# Tuning a nanobody against aspartate 1-decarboxylase

The target is bacterial aspartate 1-decarboxylase: MQEFMLKAKLHRATITHAELSYEGSLSIDQELMAAVGLREFERIHIYNINNGERFETYAIKAPGGSGTVGLNGAAARKGMVGDLIIIVSYCLVDAADLANYRPQIALLGSNNRIKEMIAG

The starting nanobody is: QVKLEESGGGLVQAGGSLRLSCAASGRTSSIVFSGWFRQTPGKERELVAAIWSSGGTTHYADSVKGRFTISRDNAKSTVYLQMNSLKPEDTAVYYCAAWDPRSLKDYWGPGTQVTVSS

Predicted structure:
Amino acid sequence: MQEFMLKAKLHRATITHAELSYEGSLSIDQELMAAVGLREFERIHIYNINNGERFETYAIKAPGGSGTVGLNGAAARKGMVGDLIIIVSYCLVDAADLANYRPQIALLGSNNRIKEMIAG
Amino acid sequence: QVKLEESGGGLVQAGGSLRLSCAASGRTSSIVFSGWFRQTPGKERELVAAIWSSGGTTHYADSVKGRFTISRDNAKSTVYLQMNSLKPEDTAVYYCAAWDPRSLKDYWGPGTQVTVSS
């Protein structure tokens, strides 16, 4: 039996751009992606703290260290620059492996820098 | 398809000022992010200042807040970094960077040396 588990979380990211004319995706600073094990083109879920919107899209890499978290395409209708969002991904884990399973979670602060890695 | 070129670096006394310029040429209309990074030998590069085209959002490293200002002249496709109250700790090679989400490619200039003497 497999369980559907939280895999990765970037908590309280600040939207830095919103570009309606681009293909739908969320741009994410690749150092942030690496810190929580997110992969380019991975399905992600976005929860907007400011307006309550929830949607899914896929991740694309933005330059490492830039602090970029950006709404592209249709996602730009779901938030605005300055909004705080939660970025999550989920995965299937065999029930036999759950005892040692830990998701990778980062809390973000100013300039989308990692403030704290949270032990799951 | 985007070329970046920095200018304005050099030697300056502590407390002094420099203005760096980053001229972009080529297909610049879709650039979303522009920024300045710096690097000293043996260390990873760090973001100094960033500006995003939508909304005019800016970010600054804590070590330069209140001393450095990033700005953009879209008509000239040029990004500036005004560096005031310079300290010896600001000594580094400064790189201009730009990014376009449609190309999935980041662009970097060759870098300009800034040296702050005590």
């Amino acid at each position: 039996m497999q369980e559907f588990m939280l895999k990765a979380k970037l908590h309280r990211a600040t939207i830095t751009h919103a570009e309606l004319s681009y293909e739908g995706s969320l741009s994410i600073d690749q150092e942030l992606m690496a810190a929580v094990g997110l992969r380019e083109f991975e399905r992600i879920h976005i929860y907007n703290i400011n307006n309550g919107e929830r949607f899914e899209t896929y991740a694309i890499k933005a330059p490492g260290g830039s602090g970029t978290v950006g709404l592209n395409g249709a996602a730009a209708r779901k938030g605005m620059v300055g909004d705080l969002i939660i970025i999550v991904s989920y995965c299937l884990v065999d029930a036999a492996d759950l005892a040692n399973y830990r998701p990778q979670i980062a809390l973000l602060g100013s300039n989308n820098r990692i403030k704290e890695m949270i032990a799951g | 398809q985007v070329k970046l070129e920095e200018s304005g670096g050099g030697l300056v006394q502590a407390g002094g000022s420099l203005r760096l310029s980053c001229a972009a040429s080529g297909r610049t209309s879709s650039i979303v992010f522009s920024g300045w990074f710096r690097q000293t030998p043996g260390k990873e590069r760090e973001l100094v200042a960033a500006i995003w085209s939508s909304g005019g959002t800016t970010h600054y490293a804590d070590s330069v807040k209140g001393r450095f200002t990033i700005s953009r002249d879209n008509a000239k496709s040029t990004v500036y970094l005004q560096m005031n109250s310079l300290k010896p700790e600001d000594t580094a090679v400064y790189y201009c960077a730009a990014w376009d989400p449609r190309s999935l490619k980041d662009y970097w200039g060759p870098g300009t040396q800034v040296t702050v003497s005590s």

The site combines strands and loops of the target. One stretch runs from T16 through the strand residues H17, A18 and E19 to Y22, and meets all three of the nanobody's complementarity-determining regions (CDRs). Another runs from I60 into the glycine-rich loop spanning P63 to T68, against which the binder sets its aromatic residues F33, F37, W52 and W99. Binder H59 and Y60 reach target N111. Numbering is sequential along each chain and follows no antibody scheme.

Every structure and every verdict on binding here comes from computation, with no experiment behind it. Each variant makes one replacement in the current lead, initially the starting nanobody, and is ranked against that lead.

## 1. S30G

Binder S30, in CDR1, hydrogen-bonds to target Y22 through its backbone. With glycine here the variant ranks better and becomes the current lead. The backbone bond persists, so the contacts do not explain the gain. Glycine may let the loop adopt a more comfortable conformation.

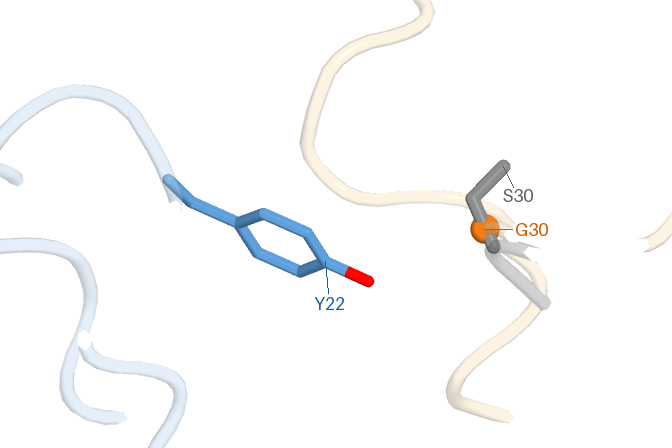
S30G beside target Y22, with the old side chain in gray, the new residue in orange and the target's residues in blue. The close-ups each come from a single predicted structure, whose polar contacts are dashed; some don't hold up in repeat predictions, and the text doesn't count them.

## 2. R102I

In CDR3, binder R102 lies against target Y22. Replacing it with isoleucine gives a variant that ranks far worse, and R102 stays. No reliable binding geometry is predicted, so any reason is tentative: a long, flexible arginine can rest on an aromatic ring while keeping its charge in water, which a short, branched hydrocarbon cannot imitate.

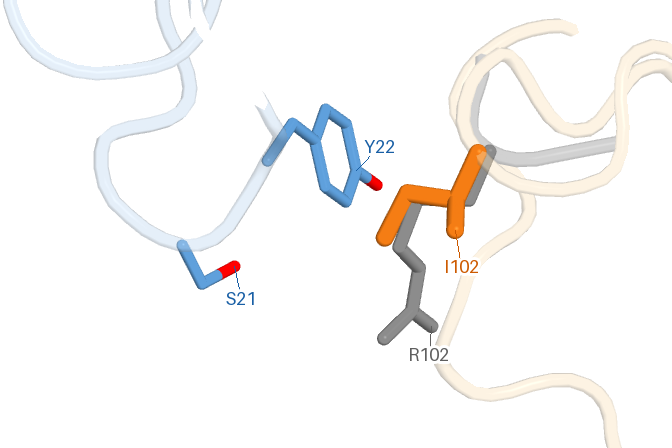
R102I, with target S21 and Y22.

## 3. P101F

The neighboring CDR3 residue, P101, also rests on target Y22. Phenylalanine in its place ranks far worse and is dropped. The modelled complex is too uncertain for contacts to be read. Although aromatic rings often pair well, this one may be too large and rigid for the available space.

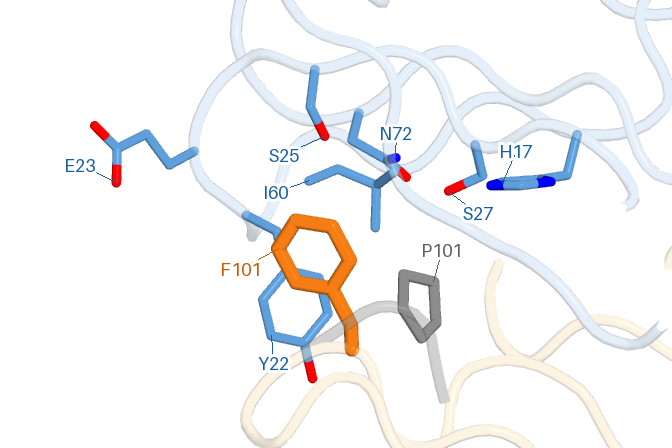
P101F among target residues including H17, Y22, I60 and N72.

## 4. G30T

Threonine now replaces the CDR1 glycine, whose backbone bonds to target Y22. The result ranks far worse, so G30 is retained. The bond to Y22 survives, but binder S54 loses its hydrogen bond to the backbone of target A18, while binder R102 gains one to the backbone of target S21. The preference for glycine over serine, and the heavy cost of threonine, suggest that bulk here strains the loop and shifts contacts elsewhere.

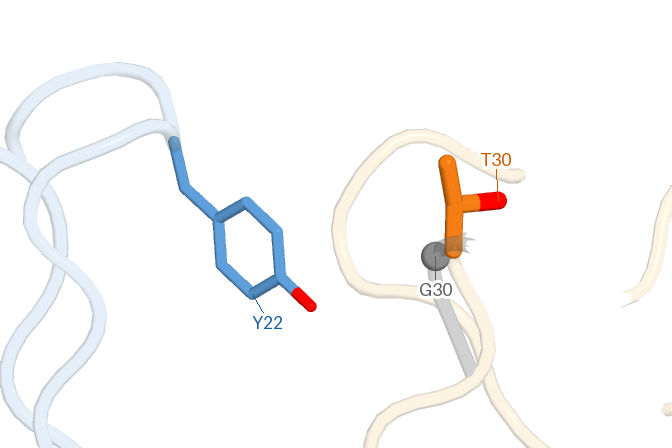
G30T next to target Y22.

## 5. P101L

This variant puts leucine in place of binder P101, the CDR3 proline that contacts target Y22. It ranks better, and P101L joins S30G in the current lead. Leucine keeps the contact with Y22 and also reaches target E19 and N72. Meanwhile, binder G30 loses its backbone bond to Y22, and binder V32 leaves target H17 and Y22. The broader fit apparently outweighs these losses: leucine extends farther than proline and can probably adapt where a flat phenyl ring cannot.

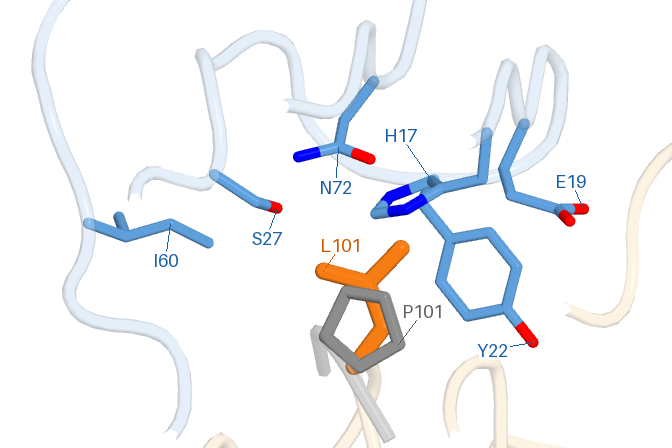
P101L with nearby target residues, including E19, Y22 and N72.

## 6. S29T

Binder S29, in CDR1, only grazes target Y22. Changing it to threonine leaves the ranking essentially unchanged, and the current lead keeps serine. T29 makes no persistent contact with the target, so its extra methyl group probably has little to gain or disturb.

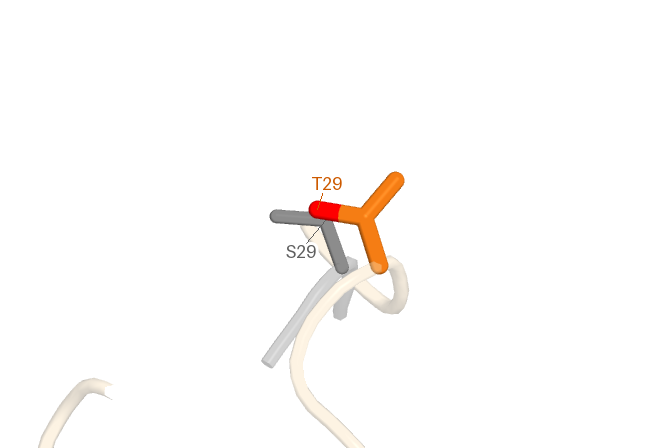
S29T, with no target residue near enough to be drawn.

## 7. T57D

T57, in the binder's CDR2, sits at the edge of contact with target T16 and V81. Aspartate here ranks far worse and is not adopted. The prediction yields no dependable arrangement of the partners. One plausible cause is the cost of stripping water from a carboxylate beside the nonpolar V81.

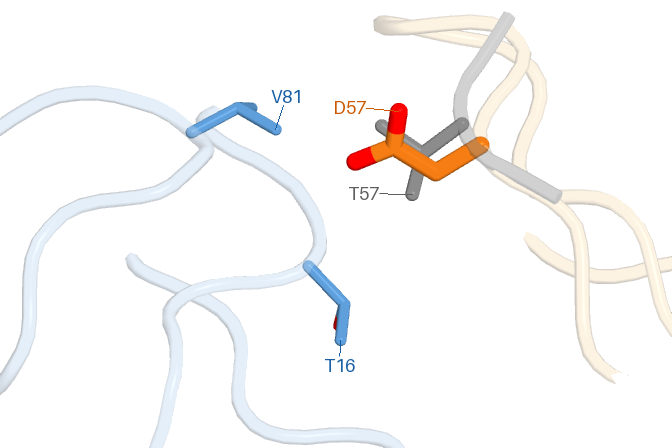
T57D near target T16 and V81.

## 8. T57V

The same threonine, lightly touching target T16 and V81, is next replaced by valine. This variant ranks about level with the current lead, which retains T57. Valine brushes the same residues, and binder W52 picks up a contact with target G67. Since valine resembles threonine in shape, the hydroxyl seems dispensable, and aspartate's penalty more likely reflects its charge or different shape.

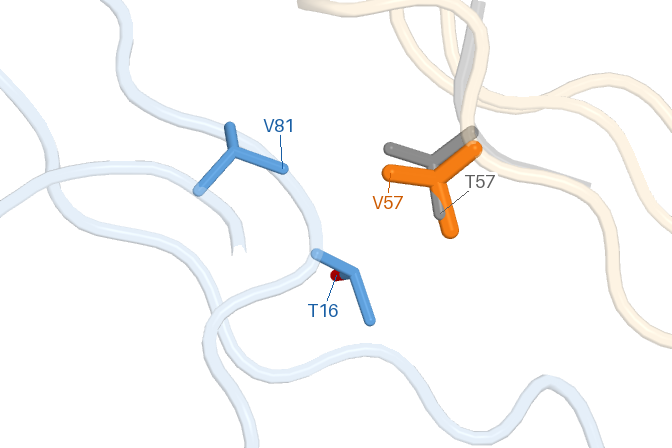
T57V alongside target T16 and V81.

## 9. L101K

Binder L101 lies against target E19, Y22 and N72, and lysine brings a positive charge to this CDR3 position. The variant ranks far worse; leucine stays. No trustworthy complex emerges, despite the apparent opportunity for a salt bridge with E19. Taken with the proline and phenylalanine results, this suggests a space suited to a medium-sized nonpolar group, where burying an amine is costly.

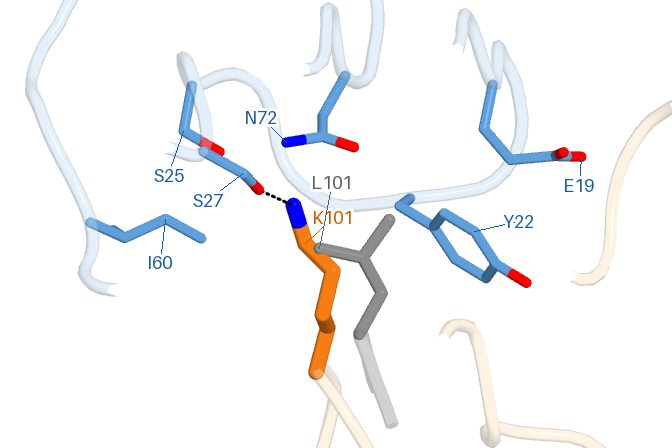
L101K among target residues including E19, Y22 and N72.

## 10. W52Q

In CDR2, binder W52 hydrogen-bonds to target T16 and T68 and presses against T16, H17, S66 and T68. Exchanging it for glutamine makes the design rank far worse, so tryptophan is kept. The binder's placement becomes uncertain. Glutamine can form hydrogen bonds, but presumably cannot replace the broad surface of the indole ring.

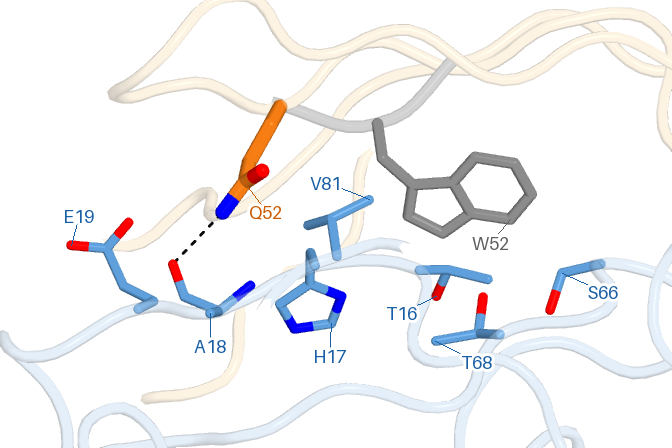
W52Q with surrounding target residues, including T16, H17, S66 and T68.

## 11. W52Y

Tyrosine offers a different ring in place of binder W52, which spans target T16, H17, S66 and T68. It ranks worse, and W52 again remains. Y52 still touches T16 and forms a hydrogen bond to the S66 backbone, but lacks the bonds to T16 and T68. Elsewhere, binder V32 regains target H17 and binder W99 loses target I60. The penalty is smaller than with glutamine, suggesting that an aromatic face does part of the job, while the indole's size and bonding geometry do the rest.

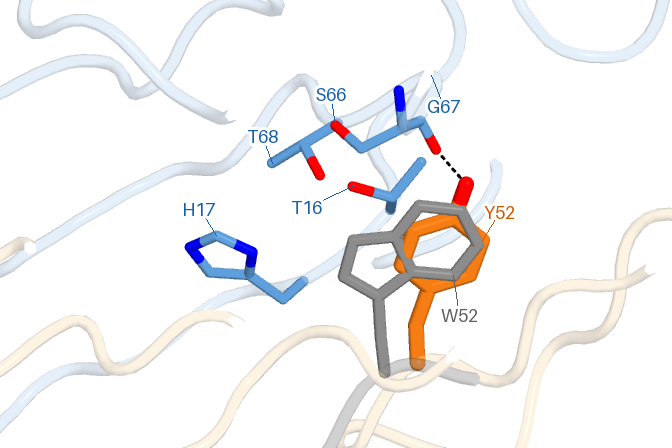
W52Y beside target T16, H17, S66, G67 and T68.

## 12. F33S

Binder F33, in CDR1, leans on target S66. Cut back to serine, it gives a variant that ranks far worse and is discarded. The predicted docking is unreliable. Removing the ring probably leaves a gap against the target loop, or deprives neighboring binder side chains of support.

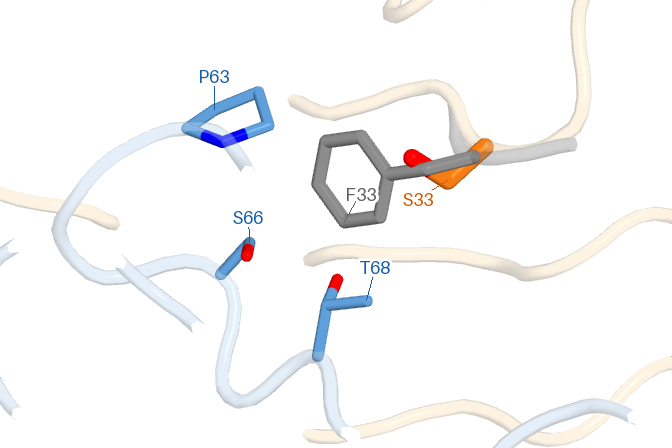
F33S near target P63, S66 and T68.

## 13. F33I

Isoleucine is the next replacement for binder F33 at its contact with target S66. This too ranks far worse, leaving phenylalanine in place. Again no binding mode can be assigned with confidence. Hydrophobicity alone appears insufficient, and the position may need the reach or flatness of the ring.

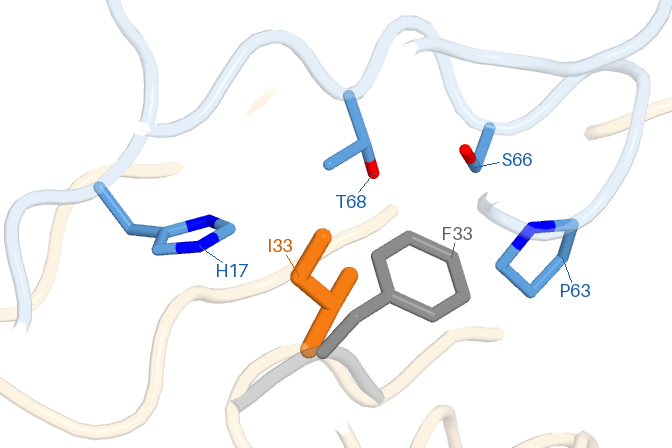
F33I laid onto the earlier design's pose, with target H17, P63, S66 and T68.

## 14. S54L

In the current lead, S54 of CDR2 touches target H17 and hydrogen-bonds to E19 and the backbone of A18. A leucine here ranks far worse, and serine is retained. L54 makes only glancing contact with E19. It has no hydroxyl to sustain the hydrogen bonds, and its bulk probably holds the loop away from the target strand.

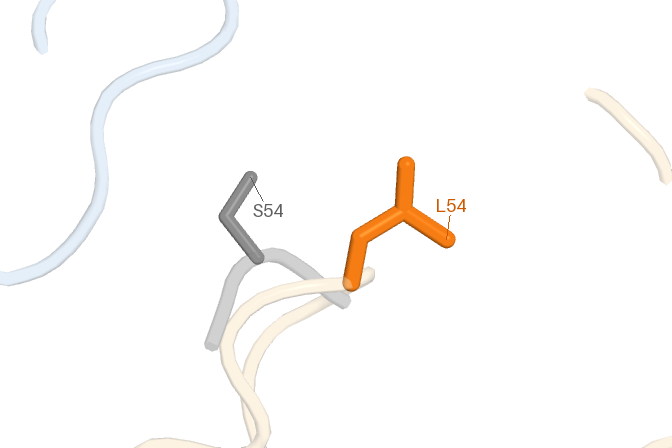
S54L with the old binder laid onto the new pose and no target residue close enough to be drawn.

## 15. D106E

Binder D106, in CDR3, just skims target P63. Glutamate, with the same charge and an extra methylene group, ranks better and enters the current lead. E106 settles against P63 and hydrogen-bonds to Q30 in a target helix. Longer reach plausibly allows these contacts, though this variant alone cannot show which matters more.

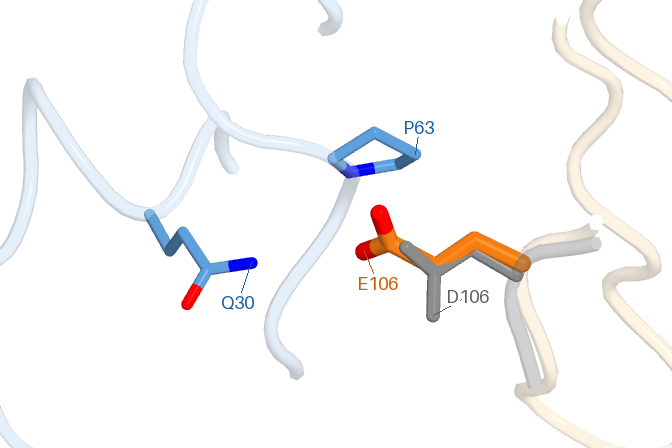
D106E with target Q30 and P63.

## 16. E106T

Threonine replaces binder E106, which bonds to target Q30 and rests on P63. The ranking hardly moves, and E106 is carried forward. T106 keeps the contact with P63 but has no bond to Q30. Closer packing on the proline, which glutamate and threonine share and aspartate lacks, is therefore the likelier source of the earlier gain.

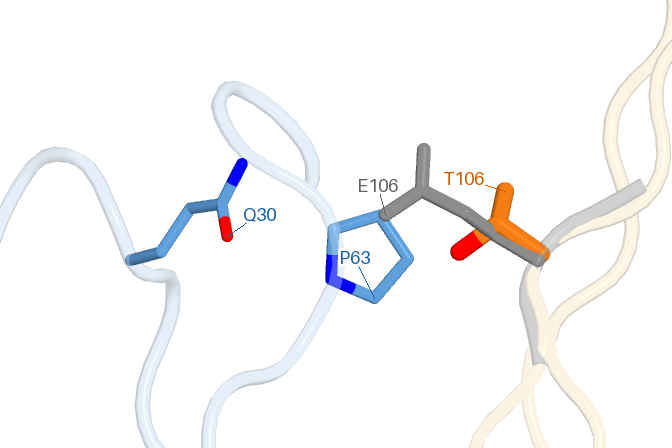
E106T beside target Q30 and P63.

## 17. L104Y

Binder L104, in CDR3, has only marginal contact with target I60 in the current lead. With tyrosine there, the variant ranks far worse and is set aside. No well-defined complex is predicted, and leucine's faint contact does not explain so large a drop. The bigger ring may crowd the interface or alter the shape of CDR3.

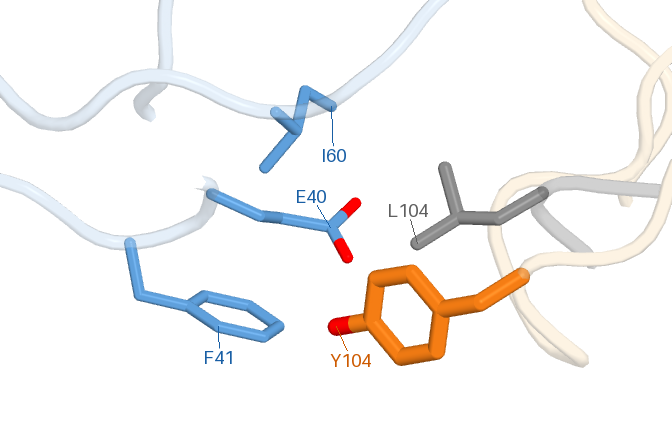
L104Y near target E40, F41 and I60.

## What the target wants from a binder

The best design overall carries S30G/P101L/D106E: QVKLEESGGGLVQAGGSLRLSCAASGRTSGIVFSGWFRQTPGKERELVAAIWSSGGTTHYADSVKGRFTISRDNAKSTVYLQMNSLKPEDTAVYYCAAWDLRSLKEYWGPGTQVTVSS

It ranks far better than the starting nanobody, and its interface is predicted with confidence.

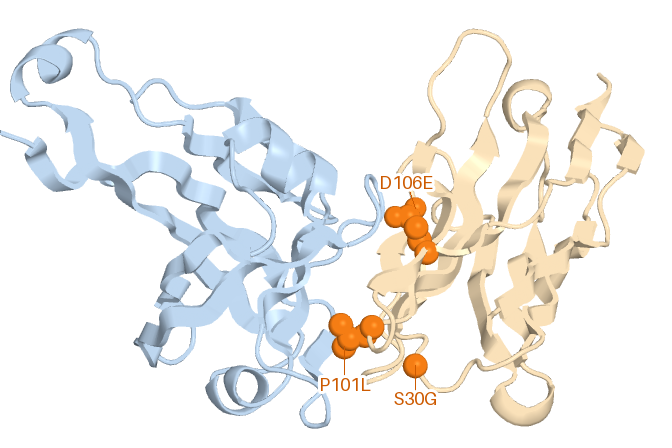
The whole final complex, with the target in pale blue, the binder in pale orange and the side chains that differ from the start as orange spheres.

The predictions favor aromatic side chains against the target's T16 and H17 and its loop around S66: tryptophan at binder position 52 and phenylalanine at 33. Beside them, a small hydrogen-bonding serine at 54 suits the strand at target A18 and E19. Binder V32, F37, S53, H59, Y60 and W99 also contact the target in the final model, but their tolerance of replacement is untested.

In CDR3, the predictions favor leucine at 101, against target E19, Y22 and N72, and a residue at 106 that lies against target P63, with glutamate and threonine serving about equally. They also favor keeping R102 and L104, although neither is prominent in the final interface. In CDR1, glycine is preferred at 30, perhaps for its backbone freedom. Peripheral positions 29 and 57 tolerate the conservative replacements tried.

The changes to avoid, on these predictions, are shrinking the binder's rings at 33 or 52, placing phenylalanine or lysine at 101, putting isoleucine at 102, adding bulk at 30, 54 or 104, and introducing a negative charge at 57.